Designing a minibinder for a Rhizoctonia solani lectin domain

The surface this binder covers is made mostly of loops, with a few strand residues among them, and it mixes negatively charged aspartates with nonpolar side chains. It belongs to our target, a ricin B lectin domain-containing protein from Rhizoctonia solani. Every structure and outcome here is a computer prediction, and none is a lab measurement.

The target sequence: MSIESGNYRITNVRFANLAFLADGDQSTPITADNNGGRDGEVWILSKQGNGKYNITNKAYQNAAWSSRPTAGQDVLVKSSGIQWDILETNNKAEYTINPYNDTDLYWSLSDNQVGTAVTLVKAATSDKKVHWKFEKA

The starting binder, 90 residues long: QTLEEIYQKLDQKLNKLEREFQQGKDPDRLLIRVAFAVLYQFAQVRKLAWENGQPAPEAQDAEAALAGFSRRLQRKARRLMRQIERRIAQ

Structure prediction before any mutation:
Amino acid sequence: MSIESGNYRITNVRFANLAFLADGDQSTPITADNNGGRDGEVWILSKQGNGKYNITNKAYQNAAWSSRPTAGQDVLVKSSGIQWDILETNNKAEYTINPYNDTDLYWSLSDNQVGTAVTLVKAATSDKKVHWKFEKA
Amino acid sequence: QTLEEIYQKLDQKLNKLEREFQQGKDPDRLLIRVAFAVLYQFAQVRKLAWENGQPAPEAQDAEAALAGFSRRLQRKARRLMRQIERRIAQ
């Protein structure tokens, strides 16, 4: 089931930390943090006509971006983001996020620590480190 | 990347944030950005330890993470955070 356009907190299923943007500078990495009620935790999803999404930070208006998807790259923000696939997994209400053009590289967290970068990793879609829940904000 | 490079990136970011603080930028947002700078570079220290087959250090917040950096960087970051906190309290 696809996600409607709207404002969301994006929480990692494996580690329970959310995707957070602390800084409005261009090329700032998206990182893990606890829910603190801050606008940097809120992402504006805009579903595009082709079914892909722009993912824009509410606090800073910068959008999720990757230059050329390669394994191990941090997901960054830029004033003009890229489009992302957000697809439900075999686990209901749990989603993967991958760059446009259907790669097997997904947003992932590697541990439960605050400040860990969200990175693109090659993974099976059953791996909970690449599963995210979208909670209306 | 090397530990030296991680330390240099933190130092450079702290210098930038201190300049913005002196320019009067929003102190609540600056405090979040200082904490982020420390925590993000601490995550790079963790990644480096893992890559070298060593136990990765853990920290629950920026203050705990600072213990993993040089004494000079610890003092620099703490001084900046305290200056920002004082402005918030005014």
């Amino acid at each position: 089931m696809s996600i409607e356009s709207g404002n969301y907190r994006i929480t990692n299923v494996r580690f329970a930390n959310l995707a957070f943007l602390a800084d409005g500078d261009q090329s700032t990495p998206i990182t893990a943090d606890n829910n603190g009620g801050r606008d940097g935790e809120v992402w504006i999803l805009s579903k595009q006509g082709n079914g892909k999404y722009n993912i824009t930070n509410k606090a800073y208006q910068n959008a999720a971006w990757s230059s050329r998807p390669t394994a191990g790259q941090d997901v960054l923000v830029k004033s003009s983001g890229i489009q992302w696939d957000i697809l439900e997994t075999n686990n209901k209400a749990e989603y993967t996020i991958n760059p446009y053009n259907d790669t097997d590289l997904y947003w992932s967290l590697s541990d439960n620590q605050v400040g860990t970068a969200v990175t693109l990793v090659k993974a099976a879609t059953s791996d909970k480190k690449v599963h995210w829940k979208f909670e209306k904000a | 990347q090397t530990l030296e490079e991680i330390y240099q990136k933190l130092d450079q970011k702290l210098n930038k944030l201190e300049r913005e603080f002196q320019q009067g930028k929003d102190p609540d947002r600056l405090l979040i950005r200082v904490a982020f700078a420390v925590l993000y570079q601490f995550a790079q220290v963790r990644k480096l330890a893992w890559e070298n087959g060593q136990p990765a250090p853990e920290a629950q917040d920026a203050e705990a993470a600072l213990a993993g950096f040089s004494r000079r960087l610890q003092r620099k970051a703490r001084r900046l955070m305290r200056q920002i906190e004082r402005r918030i309290a005014q």

At the start, the binder's second helix lays Ile32, Phe36, Leu39 and Tyr40 against the target. Binder Lys13 and Arg33 form salt bridges with target Asp23 and Asp25, and binder Arg46 pairs with target Asp111. Each variant is built on, and compared with, the best design so far, called the template.

What does p.Ile32Phe + p.Leu39Lys + p.Lys47Tyr do to binding? Predicted binding becomes much weaker. In the template, Ile32 rests against target Phe20 and Ala22, Leu39 meets target Val114, and Lys47 grazes target Gly72. The variant cannot be placed reliably. Crowding at binder position 32 or a charge beside the nonpolar valine could be responsible.

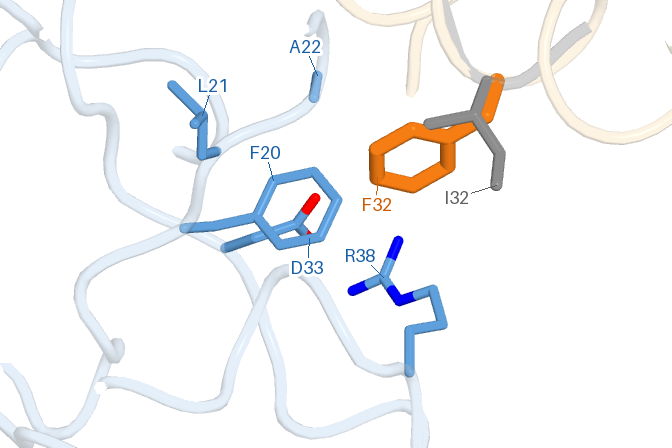
Binder p.Ile32Phe overlaid on the template's pose, with the old side chain gray, the new one orange, and target residues including Phe20 and Ala22 blue. Only one of the repeated predictions is pictured each time, with dashes for its possible hydrogen bonds; only those that persist from model to model count as bonds in the text.

Should p.Arg33Lys + p.Leu39Lys + p.Lys47Tyr go forward? No, it is predicted to undermine binding badly, and no dependable pose emerges. Lysine keeps the charge that binder Arg33 offers target Asp23 and Asp25, though with less reach. The other two mutations recur from the previous variant, which casts suspicion on them without isolating either.

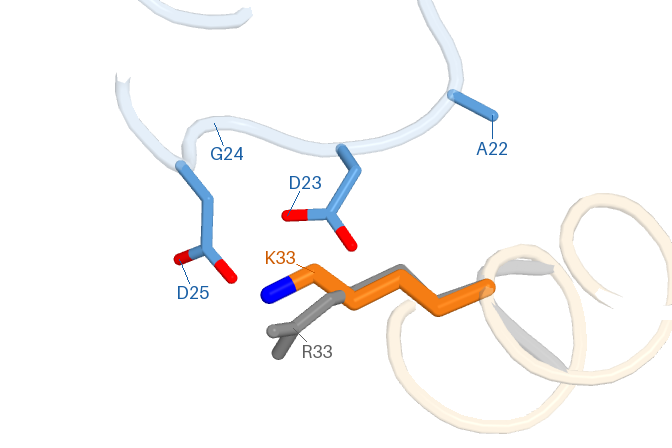
Binder p.Arg33Lys overlaid on the template's pose, near target Asp23 and Asp25.

Which direction does binding move with p.Trp50Arg + p.Asp61Thr + p.Met81Leu? Sharply upward in the prediction, and this variant becomes the template. Binder Trp50 has no lasting contact with the target, whereas Arg50 forms a salt bridge with target Asp111, joining binder Arg46 at that acidic spot. Binder positions 61 and 81 make no steady contact before or after. The new charge pair is the likeliest explanation, although the three mutations are only tested together.

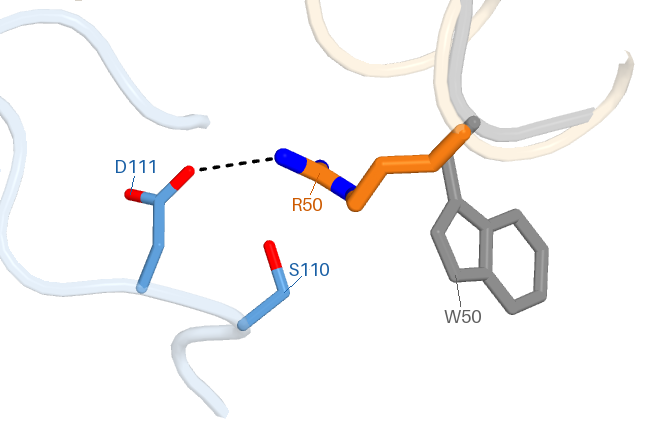
Binder p.Trp50Arg beside target Ser110 and Asp111.

How does p.Glu20Asp + p.Tyr40Leu + p.Arg50Glu look for binding? Very poor: modelled binding deteriorates greatly, leaving the pose uncertain. Glutamate at binder position 50 would face target Asp111 with a like charge. Leucine cannot reproduce the hydrogen bond from binder Tyr40 to target Asp74, and may fit target Pro29 and Thr31 less well. Binder position 20, near target Asp25 in the template, remains acidic.

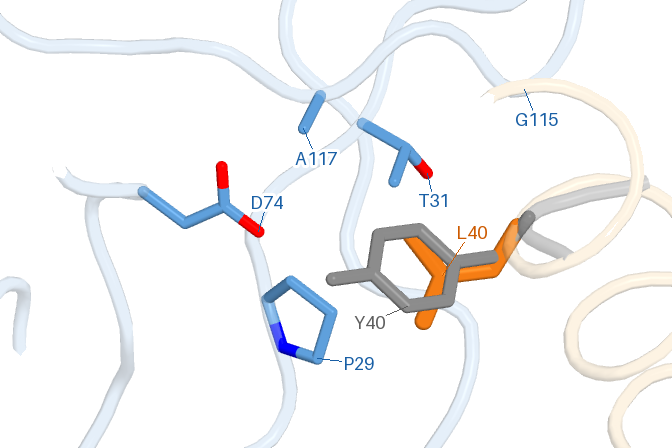
Binder p.Tyr40Leu overlaid on the template's pose, near target Pro29, Thr31 and Asp74.

Consider p.Asp28Arg + p.Phe42Leu + p.Ala43Gly. Does it raise, lower or preserve binding? It raises predicted binding, and all three mutations enter the template. Binder Ala43 brushes target Gly115 and Thr116, but none of the new residues touches the target consistently, so the contacts do not explain the gain. Losing alanine's methyl group might let the helix settle more comfortably against that loop.

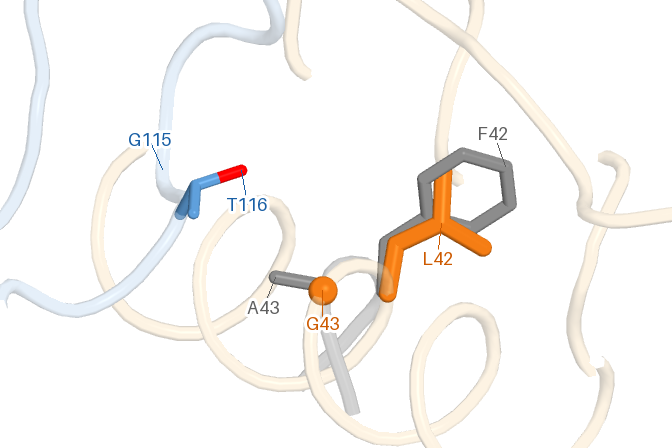
Binder p.Phe42Leu + p.Ala43Gly with target Gly115 and Thr116.

How does p.Ile32Tyr + p.Tyr40Arg + p.Ala59Arg compare with the template? It is expected to underperform by a wide margin. The template's Ile32 fits against target Phe20 and Ala22, while its Tyr40 now lies against target Pro29 and Ala117 and still bonds to Asp74. More polar replacements may suit these patches poorly, even with an aspartate available to arginine, but the variant's placement is too uncertain to tell.

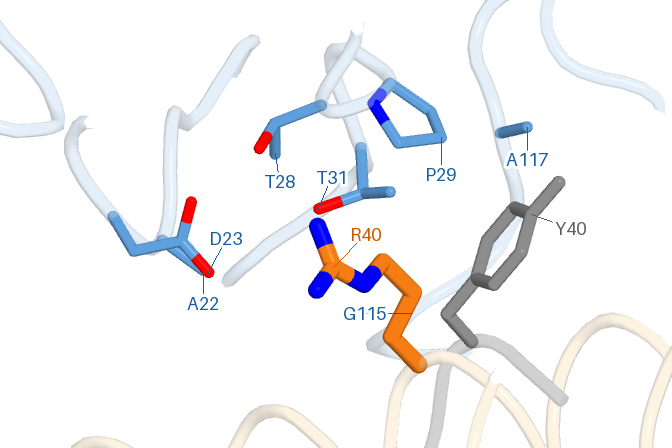
Binder p.Tyr40Arg with target Pro29, Thr31 and Ala117.

What consequence does p.Arg46Gln have? Computed binding becomes far weaker, with no convincing pose. Binder Arg46 forms a salt bridge with target Asp111, leans on target Gln113 and hydrogen-bonds to target Thr116. Glutamine can make hydrogen bonds too, but it is shorter and neutral. Because this mutation comes alone, it points directly to the arginine, probably for both its charge and its reach.

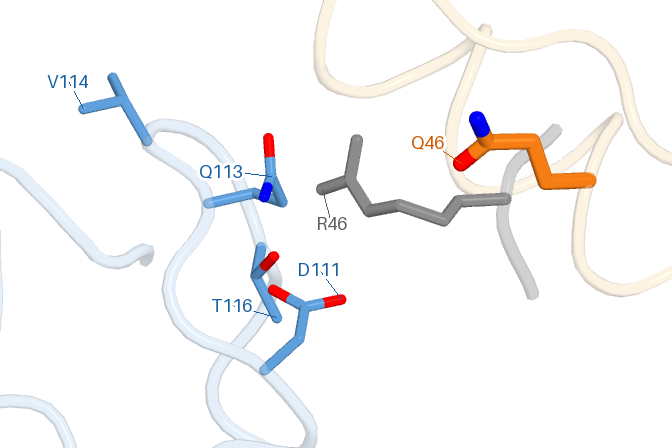
Binder p.Arg46Gln with target Asp111, Gln113 and Thr116.

Is p.Arg33Tyr + p.Arg46Asn + p.Ala59Leu worth keeping? No, predicted binding suffers severely, and the binder has no clear placement. The variant removes the positive charges that Arg33 brings to target Asp23 and Asp25 and that Arg46 brings to target Asp111. Asparagine is even shorter than glutamine, so that mutation alone might account for the loss.

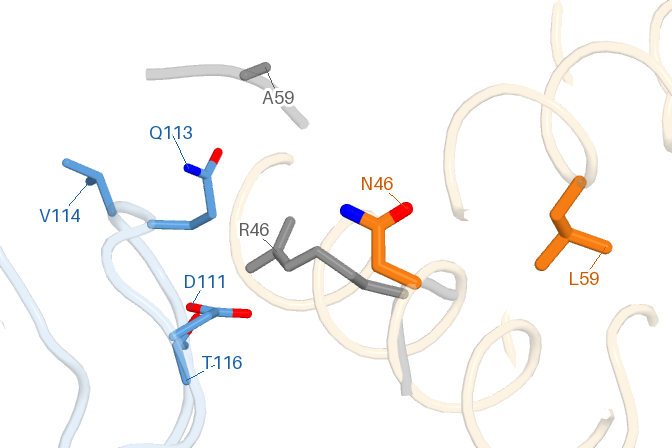
Binder p.Arg46Asn + p.Ala59Leu overlaid on the template's pose, near target Asp111 and Gln113.

Where does binding go with p.Ala59Met? Predicted binding stays about flat, and the template keeps alanine. This binder loop residue hydrogen-bonds to target Gln113 through its backbone, which methionine does as well. Elsewhere, binder Phe36 trades target Asp23 and Thr28 for Phe20, Asp33 and Val114, and binder Ile32 loses target Ala22, with no evident net benefit.

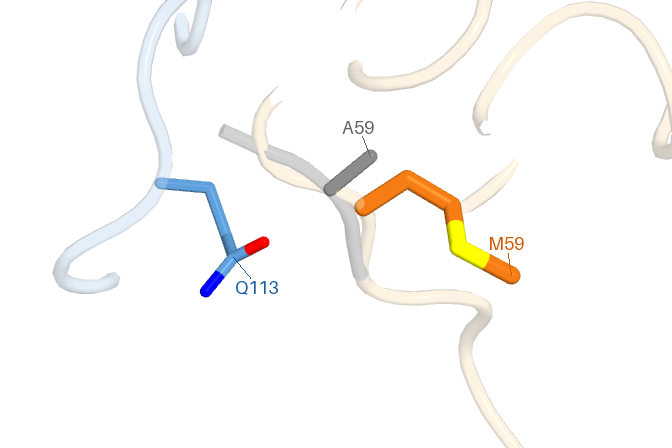
Binder p.Ala59Met beside target Gln113.

What is the outlook for p.Phe36Leu + p.Tyr40His + p.Ala59Asp? Poor, with a steep fall in modelled binding and no trustworthy pose. In the template, Phe36 spreads across target Ala22, Asp23, Thr28, Pro29 and Thr31, with Tyr40 one helical turn away. Shrinking both side chains plausibly leaves the middle of the interface underfilled, though the added negative charge could also contribute.

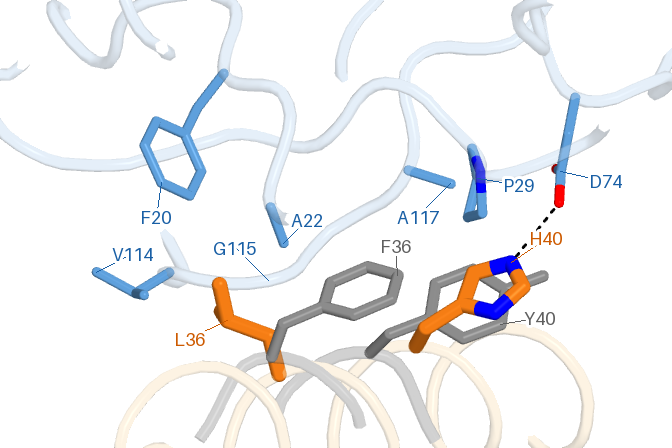
Binder p.Phe36Leu + p.Tyr40His with target Phe20, Ala22, Pro29 and Asp74.

Take p.Leu39Met + p.Tyr40Asn + p.Arg50Val. Does binding rise, fall or hold? It is predicted to fall a long way, and the pose shifts. Binder Asn40 touches target Val114 in place of tyrosine's partners, Pro29, Ala117 and Asp74. Binder Met39 loses leucine's contact with that valine, and Val50 cannot form the salt bridge to target Asp111. Even the unmutated binder Ile32 leaves target Phe20 and Ala22, showing how local changes can spread along a helix.

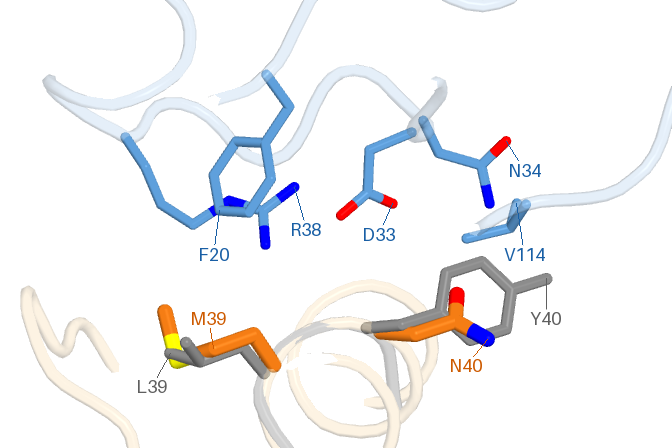
Binder p.Leu39Met + p.Tyr40Asn, with the template overlaid on the new pose, near target Phe20, Asp33 and Val114.

How does p.Arg33Ser + p.Phe36Tyr + p.Ala59Val measure up? It is expected to roughly match the template, which stays in place. Binder Ser33 gives up arginine's salt bridges but hydrogen-bonds to target Asp23 and the backbone of target Ala22. Binder Tyr36 lies among target Phe20, Ala22, Val114 and Gly115 and adds a hydrogen bond to target Asp33. Binder Val59 keeps the backbone bond to target Gln113, though binder Gln60 loses its bond to target Val114. The new hydrogen bonds may offset the losses.

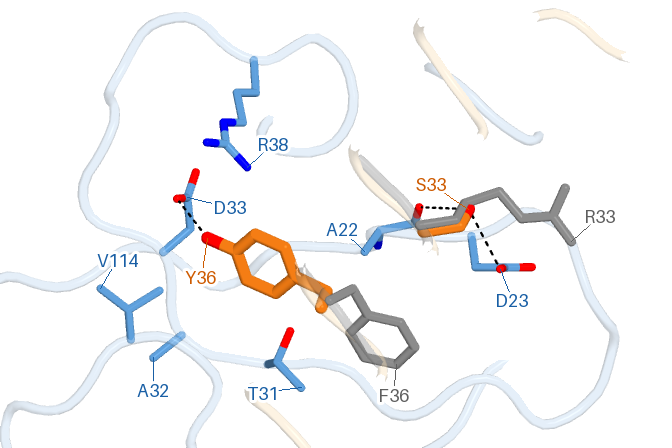
Binder p.Arg33Ser + p.Phe36Tyr with target Ala22, Asp23 and Asp33.

What effect does p.Arg29Glu have? Predicted binding becomes stronger, and the mutation joins the template. Binder Arg29 only skims target Ala59 and Tyr60, and glutamate has no regular partner on the target. Binder Phe36 moves toward target Phe20, Asp33 and Val114, but a similar move brings no gain with p.Ala59Met, so the contacts leave this result unexplained. One possibility is that glutamate steadies the helix by pairing with the binder's own nearby arginines.

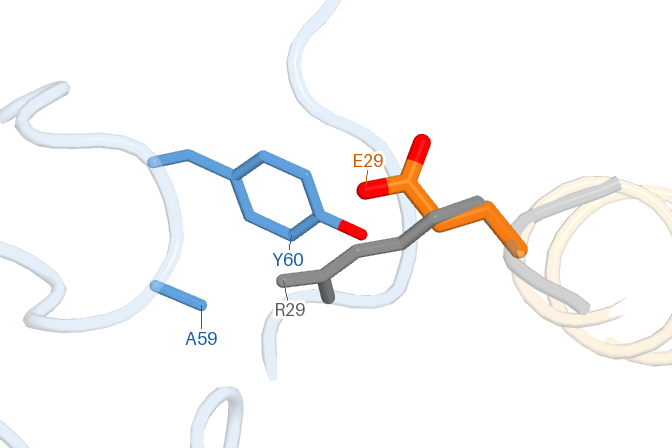
Binder p.Arg29Glu near target Ala59 and Tyr60.

Should p.Lys13Arg + p.Leu17Met + p.Arg46Glu be adopted? No, it greatly reduces computed binding. Binder Arg13 preserves the salt bridges to target Asp23 and Asp25, and Met17 loses only a marginal contact. Binder Glu46, however, puts a negative charge beside target Asp111, and the salt bridge from binder Arg50 disappears too, along with some contacts of binder Gln60. Repulsion probably outweighs the glutamate's new hydrogen bond to target Gln113.

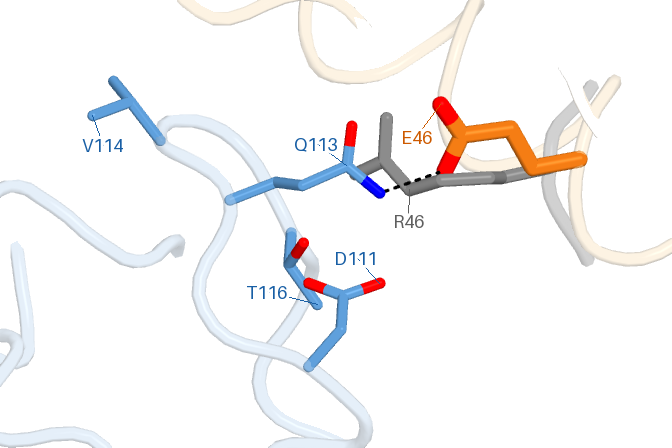
Binder p.Arg46Glu with target Asp111, Gln113 and Thr116.

Which way does p.Ile32Met + p.Arg46His + p.Glu58Tyr move binding? Steeply downward, as modelled. Binder Met32 keeps target Phe20 and adds Ala22, while binder Tyr58 rests on target Gln113 as the template's glutamate does. The conspicuous loss is at binder His46, which holds none of arginine's contacts. Histidine is shorter and usually uncharged, making it the leading suspect.

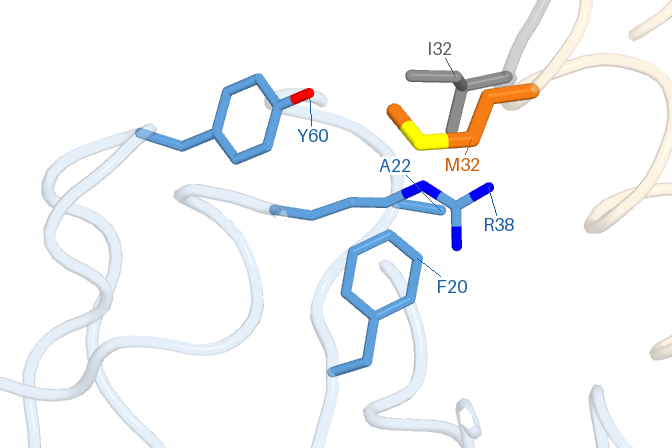
Binder p.Ile32Met near target Phe20 and Ala22.

How does p.Ile32Met + p.Arg33Ile + p.Glu58Arg look? Poor, as predicted binding drops heavily. This time binder Met32 loses touch with target Phe20. Binder Ile33 still meets target Asp23, but its side chain offers neither arginine's salt bridges nor serine's hydrogen bonds. A new hydrogen bond from binder Arg58 to target Asn112 apparently cannot compensate.

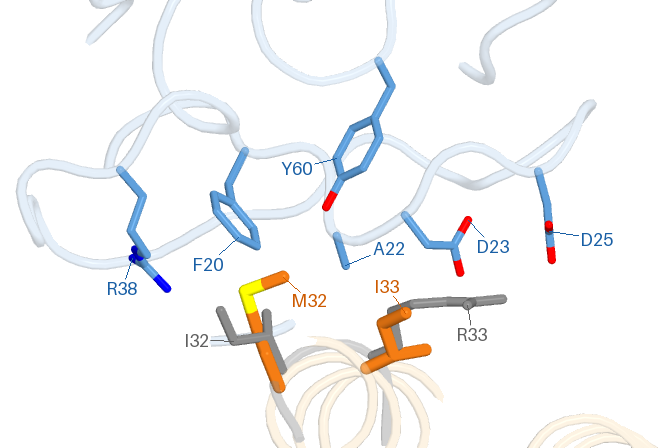
Binder p.Ile32Met + p.Arg33Ile with target Phe20, Asp23 and Asp25.

Consider p.Arg33Tyr. Does it strengthen, weaken or preserve binding? It weakens predicted binding drastically, and the pose becomes unreliable. This variant isolates binder position 33, where tyrosine cannot form salt bridges with target Asp23 and Asp25. Charge may not be the whole story, since serine is tolerated alongside other mutations. The bulky ring may also be unable to place its hydroxyl usefully.

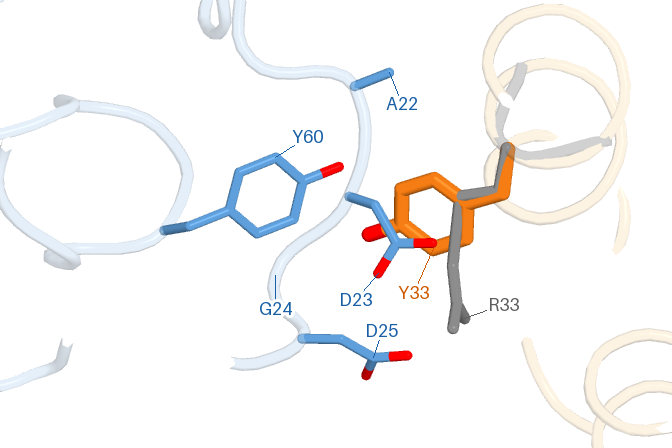
Binder p.Arg33Tyr overlaid on the template's pose, near target Asp23 and Asp25.

How does p.Arg33Ala + p.Tyr40Trp + p.Arg46Tyr fare against the template? It is expected to do far worse, and no credible pose is found. Both acidic patches on the target lose an arginine partner. Tryptophan keeps binder position 40 aromatic but is larger and lacks tyrosine's hydroxyl for target Asp74. Its own effect cannot be separated from the others.

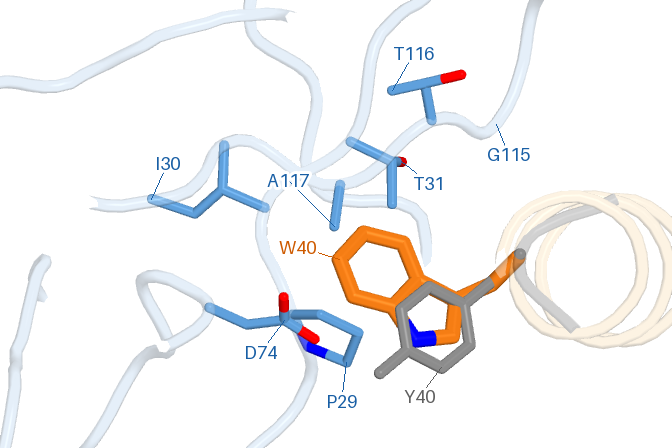
Binder p.Tyr40Trp overlaid on the template's pose, near target Pro29, Asp74 and Ala117.

What happens with p.Arg33Glu + p.Arg46Asp + p.Ala59Gly? Computed binding becomes much weaker, with no settled placement. The charge reversals would set acidic binder side chains against target Asp23, Asp25 and Asp111, probably turning attraction into repulsion. Glycine might also loosen the binder loop that meets target Gln113.

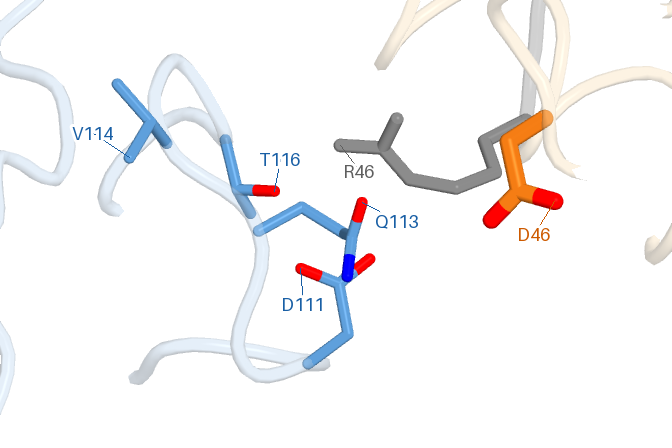
Binder p.Arg46Asp overlaid on the template's pose, near target Asp111, Gln113 and Thr116.

The best design overall carries p.Asp28Arg + p.Arg29Glu + p.Phe42Leu + p.Ala43Gly + p.Trp50Arg + p.Asp61Thr + p.Met81Leu. It is predicted to bind far better than the starting design, and its interface is modelled with confidence.

Its sequence: QTLEEIYQKLDQKLNKLEREFQQGKDPRELLIRVAFAVLYQLGQVRKLARENGQPAPEAQTAEAALAGFSRRLQRKARRLLRQIERRIAQ

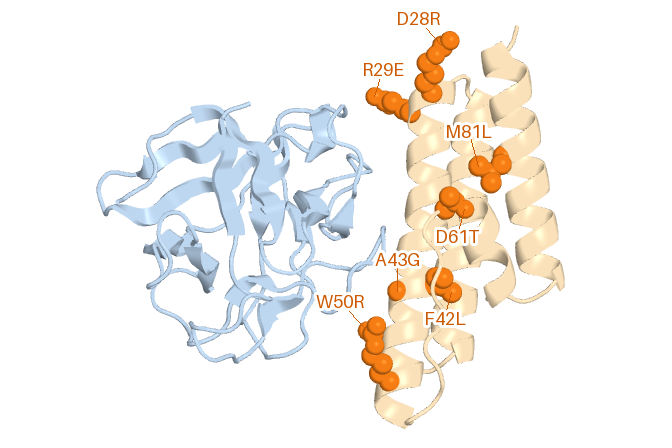
The final complex, with the target pale blue, the binder pale orange, and side chains that differ from the start as orange spheres.

The predictions favor a binder that brings positive charge to both of the target's acidic patches. Binder Arg46 and Arg50 serve target Asp111, and every variant replacing either arginine fares much worse. Binder Lys13, Lys16 and Arg33 serve the patch at target Asp23 and Asp25. A small hydrogen-bonding serine is the only tolerated alternative seen at binder position 33, in a variant that also carries Tyr36 and Val59.

Between those patches, the favored binder has nonpolar Ile32 and Leu39 against target Phe20 and Val114, an aromatic ring at position 36, and Tyr40 to cover target Pro29 while bonding to target Asp74. These preferences are less certain because they come from combined mutations. The binder loop from Glu58 to Gln60 holds target Gln113, and position 59, which bonds through its backbone, accepts alanine, methionine or valine.

Above all, the predictions argue against replacing Arg46, putting acidic residues at binder positions 33, 46 or 50, or placing a bulky neutral one at 33. Shrinking the central aromatics or adding a charge at position 39 also looks risky. They favor keeping the established contacts and exploring around them, since every improvement here comes from positions that initially touch the target lightly or not at all.